# Reading a nanobody interface on a Lactobacillaceae regulator

The starting design is a nanobody that sits against a largely helical face of its target, a predicted transcriptional regulator from Lactobacillaceae.

Target: MSSISEIAKQYNFSASAIRYYESQELIKIPRDESGQRFFDPKTKERIRLLVHLRQAGLSMAEMKNYLNHLQDHDYEVRLLEQSHKRLTDKIEQMKQTLNFLDYKIEYHKNSKTNEHVLN

Starting nanobody: QVQLVESGGGVVQPGRSLRLSCAASGFTFNIDSMGWYRQAPGKQRELVASILVENSFTTYADSVKGRFTISRDNSKNTMYLQMNSLKPEDTAVYYCATVTLAPNPADVNWHWGQGTQVTVSS

Modelled complex:
Amino acid sequence: MSSISEIAKQYNFSASAIRYYESQELIKIPRDESGQRFFDPKTKERIRLLVHLRQAGLSMAEMKNYLNHLQDHDYEVRLLEQSHKRLTDKIEQMKQTLNFLDYKIEYHKNSKTNEHVLN
Amino acid sequence: QVQLVESGGGVVQPGRSLRLSCAASGFTFNIDSMGWYRQAPGKQRELVASILVENSFTTYADSVKGRFTISRDNSKNTMYLQMNSLKPEDTAVYYCATVTLAPNPADVNWHWGQGTQVTVSS
Repeated sequence: MSSISEIAKQYNFSASAIRYYESQELIKIPRDESGQRFFDPKTKERIRLLVHLRQAGLSMAEMKNYLNHLQDHDYEVRLLEQSHKRLTDKIEQMKQTLNFLDYKIEYHKNSKTNEHVLN
Repeated sequence: QVQLVESGGGVVQPGRSLRLSCAASGFTFNIDSMGWYRQAPGKQRELVASILVENSFTTYADSVKGRFTISRDNSKNTMYLQMNSLKPEDTAVYYCATVTLAPNPADVNWHWGQGTQVTVSS
């Protein structure tokens, strides 16, 4: 049986985060006869979903709302569209930062060359 | 760097009330939730009640619903647990906890108090 640490590594989620989401009832993890967590396929599926929602930037409140409205597809689309917009905006900001770095790298390369040519 | 200080524990008779307090200091603005957890001898630590900072949504263990109330002072980093109609089964060490968001969204940080004993007996 996989330990919580092994599951955390497999799904790139910390054991602390899995325990947090369990404590907040976003996931119900069954226990085996010894009282240890048992990660069946349905539990792993829920962990995968929570990882993706968290990586997409959903807050705890937004994740609870998502999980409480699984049959309301229009609601889910609106909720996910908000996160999609936030993520798209972040990507554009990162692209602008990357362009600035490209400019500064080229600037210093040319300045170093020009200093050697001066004279 | 985060410090959590619990108070209000003690020994009481069944049916009585206690109010626990937790003061948080020396910490960041990234608190996602605050809560109370308890551990009875030989048992795993379990959630009693928690409150989300973002929208004040509360979560209660089934065993305490209708008897316990978590609240937070909006002007301070202080939370309370009002415990009414106490039962012997509520006997445990009660821990205040906060969970803060880490820069990596796949992670969180737990912060724990030292705990306060609540004993319900005749």

Numbering is sequential along each chain, not by antibody convention. The binder's first and third binding loops, CDR1 and CDR3, surround target Tyr20. CDR3 also runs past target Phe13, Ser14 and Ser16, while the CDR2 region meets target Gln24, Glu25 and the stretch from Ser59 to Lys64.

All structures and binding effects here are computed rather than measured. Each mutant is built from and compared with the baseline, the best design so far.

## T59N/W110K

Problem: Binder Thr59 rests on target Glu25. Binder Trp110 lies against target Ser16 and Tyr20, hydrogen-bonding to the Ser16 backbone. What do asparagine and lysine do here?

Solution: The pair is predicted to be strongly damaging, and no reliable binding pose emerges. Losing the broad aromatic ring is a plausible cause, though neither replacement is tested alone.

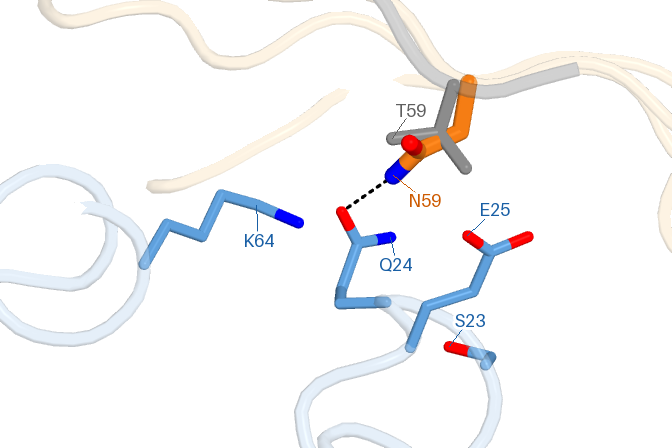
T59N is shown near target Gln24, Glu25 and Lys64, with the old side chain gray, the new one orange and target residues blue. Here and below, any dashes link polar atoms that lie close in one sampled model; only those that persist from model to model count as bonds in the text.

## S50N/V108M

Problem: Binder Ser50 hydrogen-bonds to target Gln24, and binder Val108 nestles against target Ser16, Ala17 and Tyr20. How do larger side chains fare?

Solution: This mutant is predicted to be severely deleterious. It cannot be placed confidently on the target, so crowding at either position is only a guess.

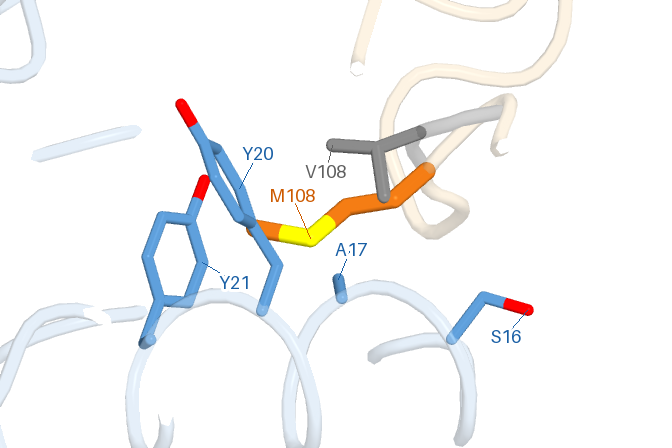
V108M is overlaid on the baseline pose beside target Ser16, Ala17, Tyr20 and Tyr21.

## F57D/W110H

Problem: Binder Phe57 leans on target Lys64, while binder Trp110 covers target Ser16 and Tyr20. What follows from aspartate and histidine?

Solution: The change is predicted to be damaging. Neither new residue keeps a steady contact, perhaps because both are too short. Binder Lys65 gains a salt bridge to target Glu25, but binder Ala106 loses a hydrogen bond to target Ser14.

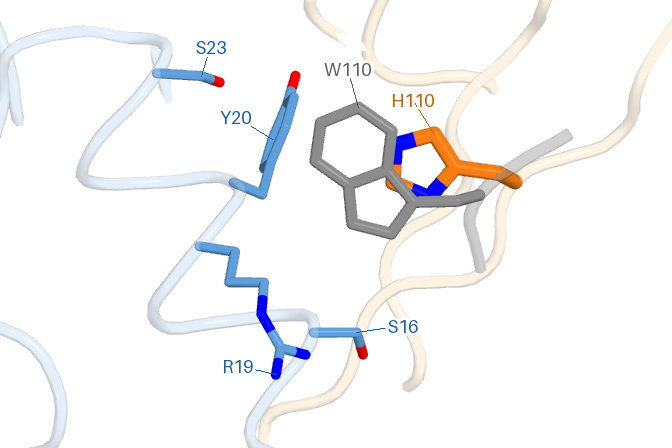
W110H appears with target Ser16, Arg19, Tyr20 and Ser23.

## D32L/L101Q

Problem: Binder Asp32 touches and hydrogen-bonds to target Tyr20, and binder Leu101 only grazes target Arg54. What happens with leucine at 32 and glutamine at 101?

Solution: Together they are predicted to be advantageous, and both enter the baseline. Leu32 keeps contact with target Tyr20, and Gln101 hydrogen-bonds to target Arg54. A nonpolar partner for the ring and an acceptor for arginine may both help. Nearby, binder Asn104 gains a bond to the target Asn12 backbone, and binder Ala106 trades target Phe13 and Ser14 for a bond to Tyr21.

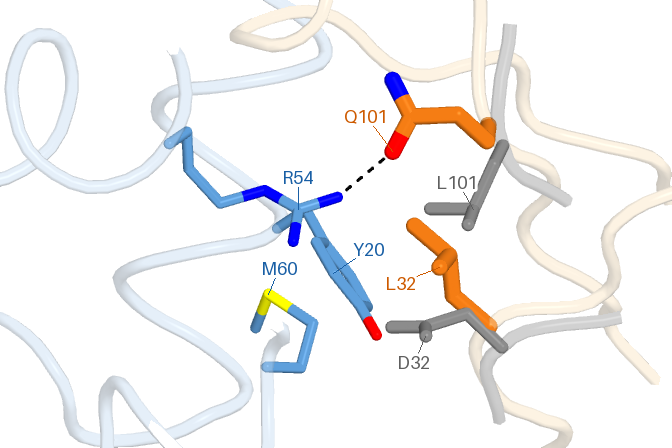
D32L/L101Q is shown with target Tyr20, Arg54 and Met60.

## A106F/W110K

Problem: Binder Ala106 touches target Val51 and bonds through its backbone to target Tyr21. Binder Trp110 now spans target Ser16, Arg19 and Tyr20. How do phenylalanine and lysine compare?

Solution: They are predicted to be highly deleterious, leaving no trustworthy pose. W110K also appears in an earlier damaging pair, which casts suspicion on it without clearing Phe106.

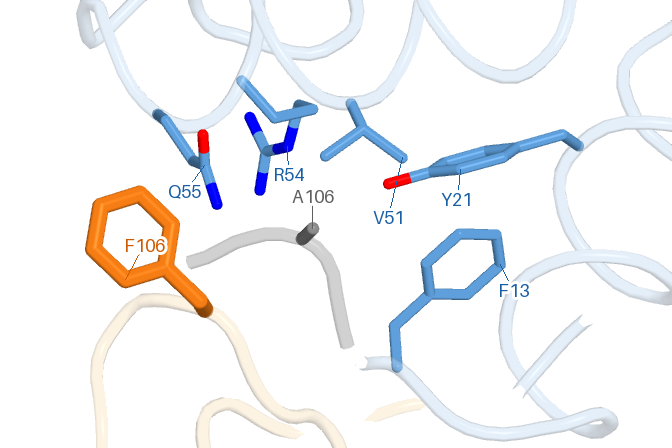
A106F is overlaid on the baseline pose near target Phe13, Tyr21, Val51 and Gln55.

## E54D/D107L

Problem: Binder Glu54 hydrogen-bonds to target Ser59 and touches Ala61. Binder Asp107 touches target Phe13 and bonds to the side chain and backbone of Ser14. What if one acid shortens and the other becomes leucine?

Solution: The result is predicted to be strongly damaging, with no dependable pose. Leucine's side chain cannot hydrogen-bond, and Asp54 may fall short of its partner; either could matter.

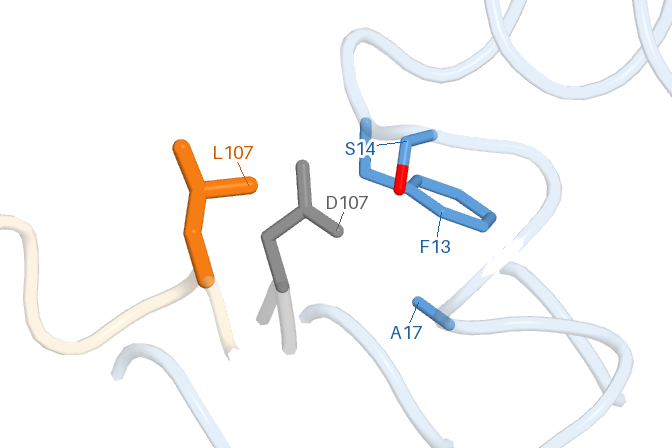
D107L is overlaid on the baseline pose beside target Phe13, Ser14 and Ala17.

## F57E/A106V

Problem: Binder Phe57 lies against target Lys64, and binder Ala106 meets target Tyr21 and Val51. What do glutamate and valine bring?

Solution: This pair is predicted to be beneficial and joins the baseline. Glu57 forms a salt bridge with target Lys64, which the shorter aspartate did not, although binder Leu52 loses touch with that lysine. Val106 keeps the backbone bond and contacts target Phe13, Val51 and Gln55. Charge pairing and modestly fuller packing may each contribute.

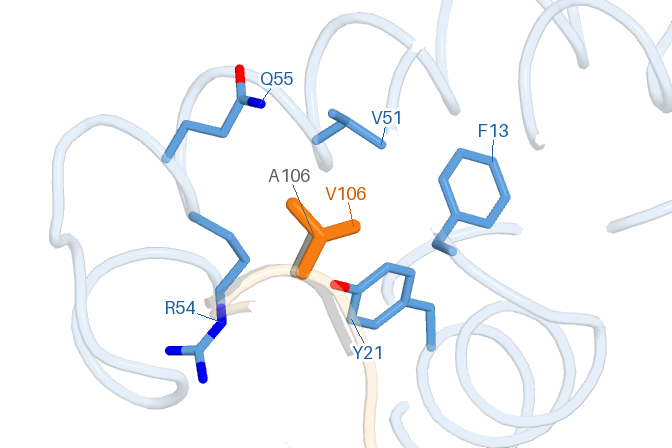
A106V appears among target Phe13, Tyr21, Val51 and Gln55.

## L52Q/E57Q

Problem: Binder Leu52 sits on target Met60 and Ala61, and binder Glu57 pairs with target Lys64. How does glutamine serve at both positions?

Solution: It is predicted to be deleterious. Gln52 hydrogen-bonds to target Gln24 instead, and Gln57 only brushes the lysine. The new bond probably cannot repay the lost nonpolar contact and salt bridge.

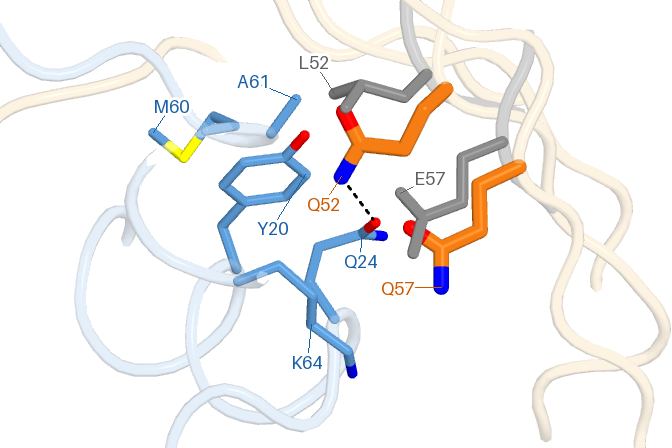
L52Q/E57Q is shown with target Gln24, Met60, Ala61 and Lys64.

## S50Y/E57M

Problem: Binder Ser50 and Glu57 make polar links to target Gln24 and Lys64, respectively. What is the effect of tyrosine and methionine?

Solution: The mutant is predicted to be severely damaging, and its placement is uncertain. Methionine cannot form a salt bridge, and tyrosine may be too bulky for the serine's space.

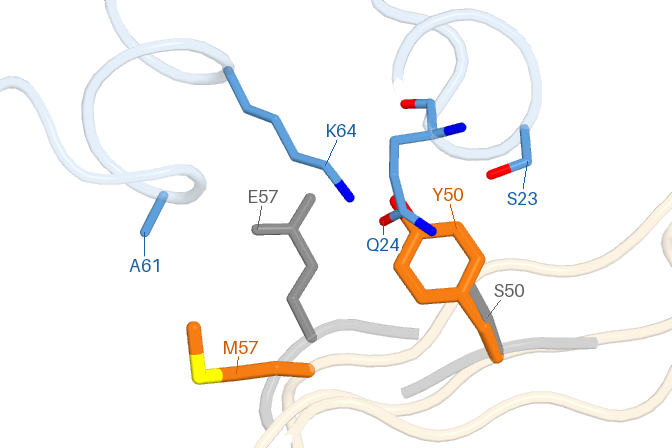
S50Y/E57M is overlaid on the baseline pose near target Gln24 and Lys64.

## D107G/V108L

Problem: Binder Asp107 holds target Phe13 and Ser14, while binder Val108 touches target Ser16 and Tyr20. What if the first becomes glycine and the second leucine?

Solution: These replacements are predicted to be strongly deleterious. Gly107 scarcely reaches target Ser14, and Leu108 lies against target Ala17, Tyr20 and Tyr21. Binder Leu32 and Glu54 also lose contacts, suggesting that missing hydrogen bonds or added bulk disturb the wider fit.

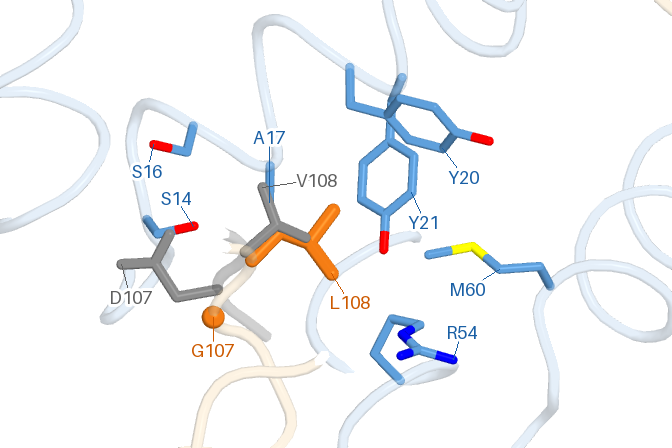
D107G/V108L appears with target Ser14, Ser16, Ala17, Tyr20 and Tyr21.

## V108Q/W110M

Problem: Binder Val108 and Trp110 both press against target Ser16 and Tyr20. How do glutamine and methionine perform?

Solution: The combination is predicted to be highly damaging. Gln108 touches target Ala17 and Tyr20 and bonds to Tyr21, but Met110 finds no lasting partner. Binder Leu32 and Ser33 stop packing against target Tyr20, so the cluster around that ring seems to loosen.

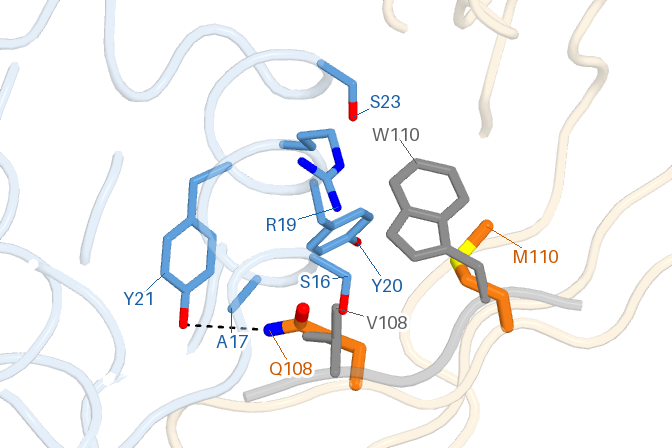
V108Q/W110M is shown with target Ser16, Arg19, Tyr20 and Tyr21.

## E57S/N104L

Problem: Binder Glu57 pairs with target Lys64, and binder Asn104 hydrogen-bonds to the backbone of target Tyr11 and Asn12. What comes of serine and leucine?

Solution: The pair is predicted to be deleterious. Ser57 and Leu104 only skim target Lys64 and Asn12. A new hydrogen bond from binder Tyr37 to target Ser23 apparently does not offset the lost polar links.

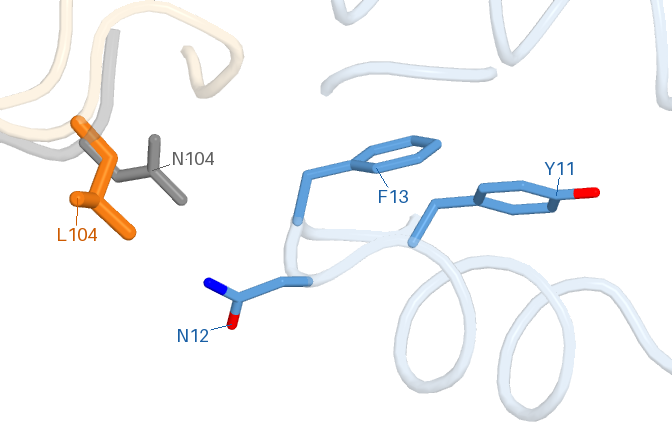
N104L appears beside target Tyr11, Asn12 and Phe13.

## S33F/N104E

Problem: Binder Ser33 touches and hydrogen-bonds to target Tyr20, while binder Asn104 bonds to the target backbone. What changes with phenylalanine and glutamate?

Solution: This mutant is predicted to be severely damaging. Phe33 contacts target Tyr20 and Gln24 without the hydrogen bond, and Glu104 hardly meets target Asn12 and Gln55. Binder Ser50 loses its bond to target Gln24. The ring may intrude there, and glutamate lacks asparagine's hydrogen-bond donor.

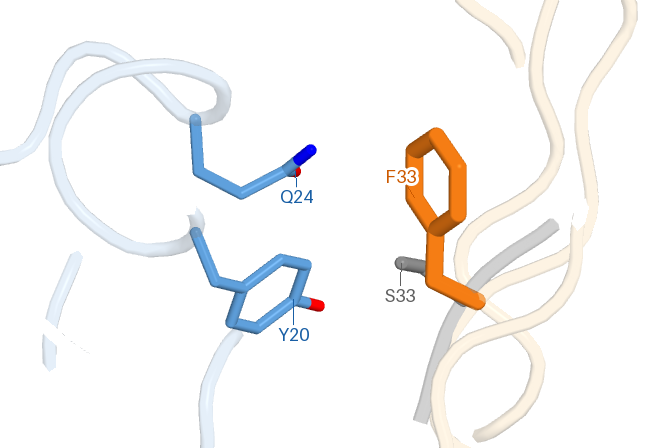
S33F is shown with target Tyr20 and Gln24.

## V106Y/W110A

Problem: Binder Val106 sits among target Phe13, Val51 and Gln55, and binder Trp110 covers target Ser16, Arg19 and Tyr20. What if one gains a ring and the other becomes alanine?

Solution: The exchange is predicted to be strongly deleterious. Tyr106 contacts target Phe13, Arg54 and Gln55, its backbone bonding to Ser14 instead of Tyr21. Ala110 makes no stable contact. Losing tryptophan probably matters, though tyrosine may also shift the loop.

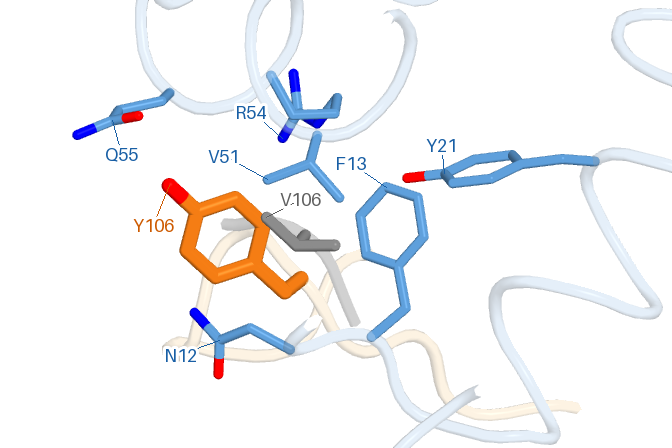
V106Y appears among target Phe13, Val51, Arg54 and Gln55.

## N104G/W110F

Problem: Binder Asn104 hydrogen-bonds to the target backbone at Tyr11 and Asn12, as binder Trp110 does at target Ser16. How do glycine and phenylalanine fare?

Solution: They are predicted to be highly damaging. Gly104 has no steady contact. Phe110 still touches target Ser16 and Tyr20 but loses Arg19 and the backbone bond. An aromatic ring alone may be insufficient, although the glycine could also explain the result.

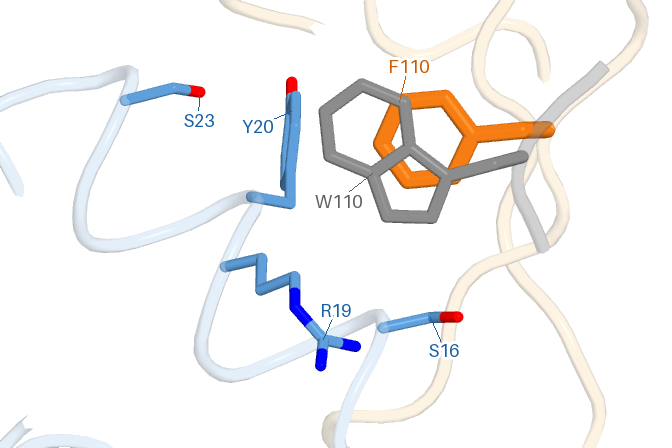
W110F is shown with target Ser16, Arg19 and Tyr20.

## D32L/F57E/L101Q/A106V

The best design carries these four replacements, which together are predicted to be strongly advantageous over the start. Its interface is modelled with moderate confidence.

Final nanobody: QVQLVESGGGVVQPGRSLRLSCAASGFTFNILSMGWYRQAPGKQRELVASILVENSETTYADSVKGRFTISRDNSKNTMYLQMNSLKPEDTAVYYCATVTQAPNPVDVNWHWGQGTQVTVSS

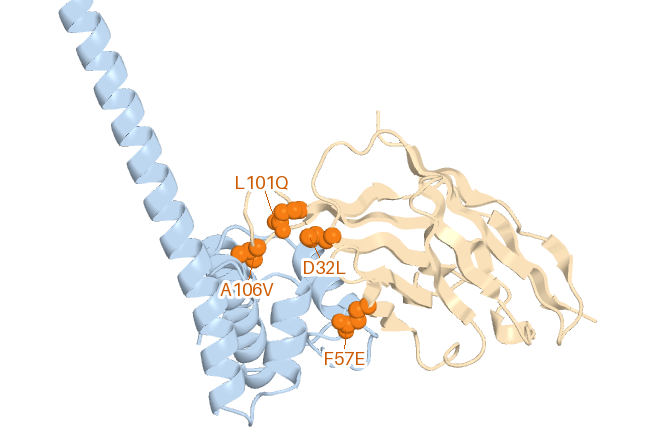
The final complex shows the target in pale blue and the binder in pale orange, with changed side chains as orange spheres.

The predictions favor enclosing target Tyr20 with binder Leu32, Val99, Val108 and Trp110, plus a small hydrogen-bonding Ser33. They also favor moderately sized nonpolar residues at binder 106, facing target Phe13 and Val51, and at binder 52, facing target Met60 and Ala61.

Around that packing, they favor matched polar partners: binder Glu57 for target Lys64, Gln101 for target Arg54, Ser50 for target Gln24, Glu54 for target Ser59, and Asn104 and Asp107 for the target stretch from Tyr11 to Ser14.

Because replacements come in pairs, individual roles remain inferences. Still, every mutant lacking binder Trp110 fares worse. The predictions also argue against enlarging binder 33, 50 or 108, removing the hydrogen-bonding groups at 104 or 107, or neutralizing Glu57.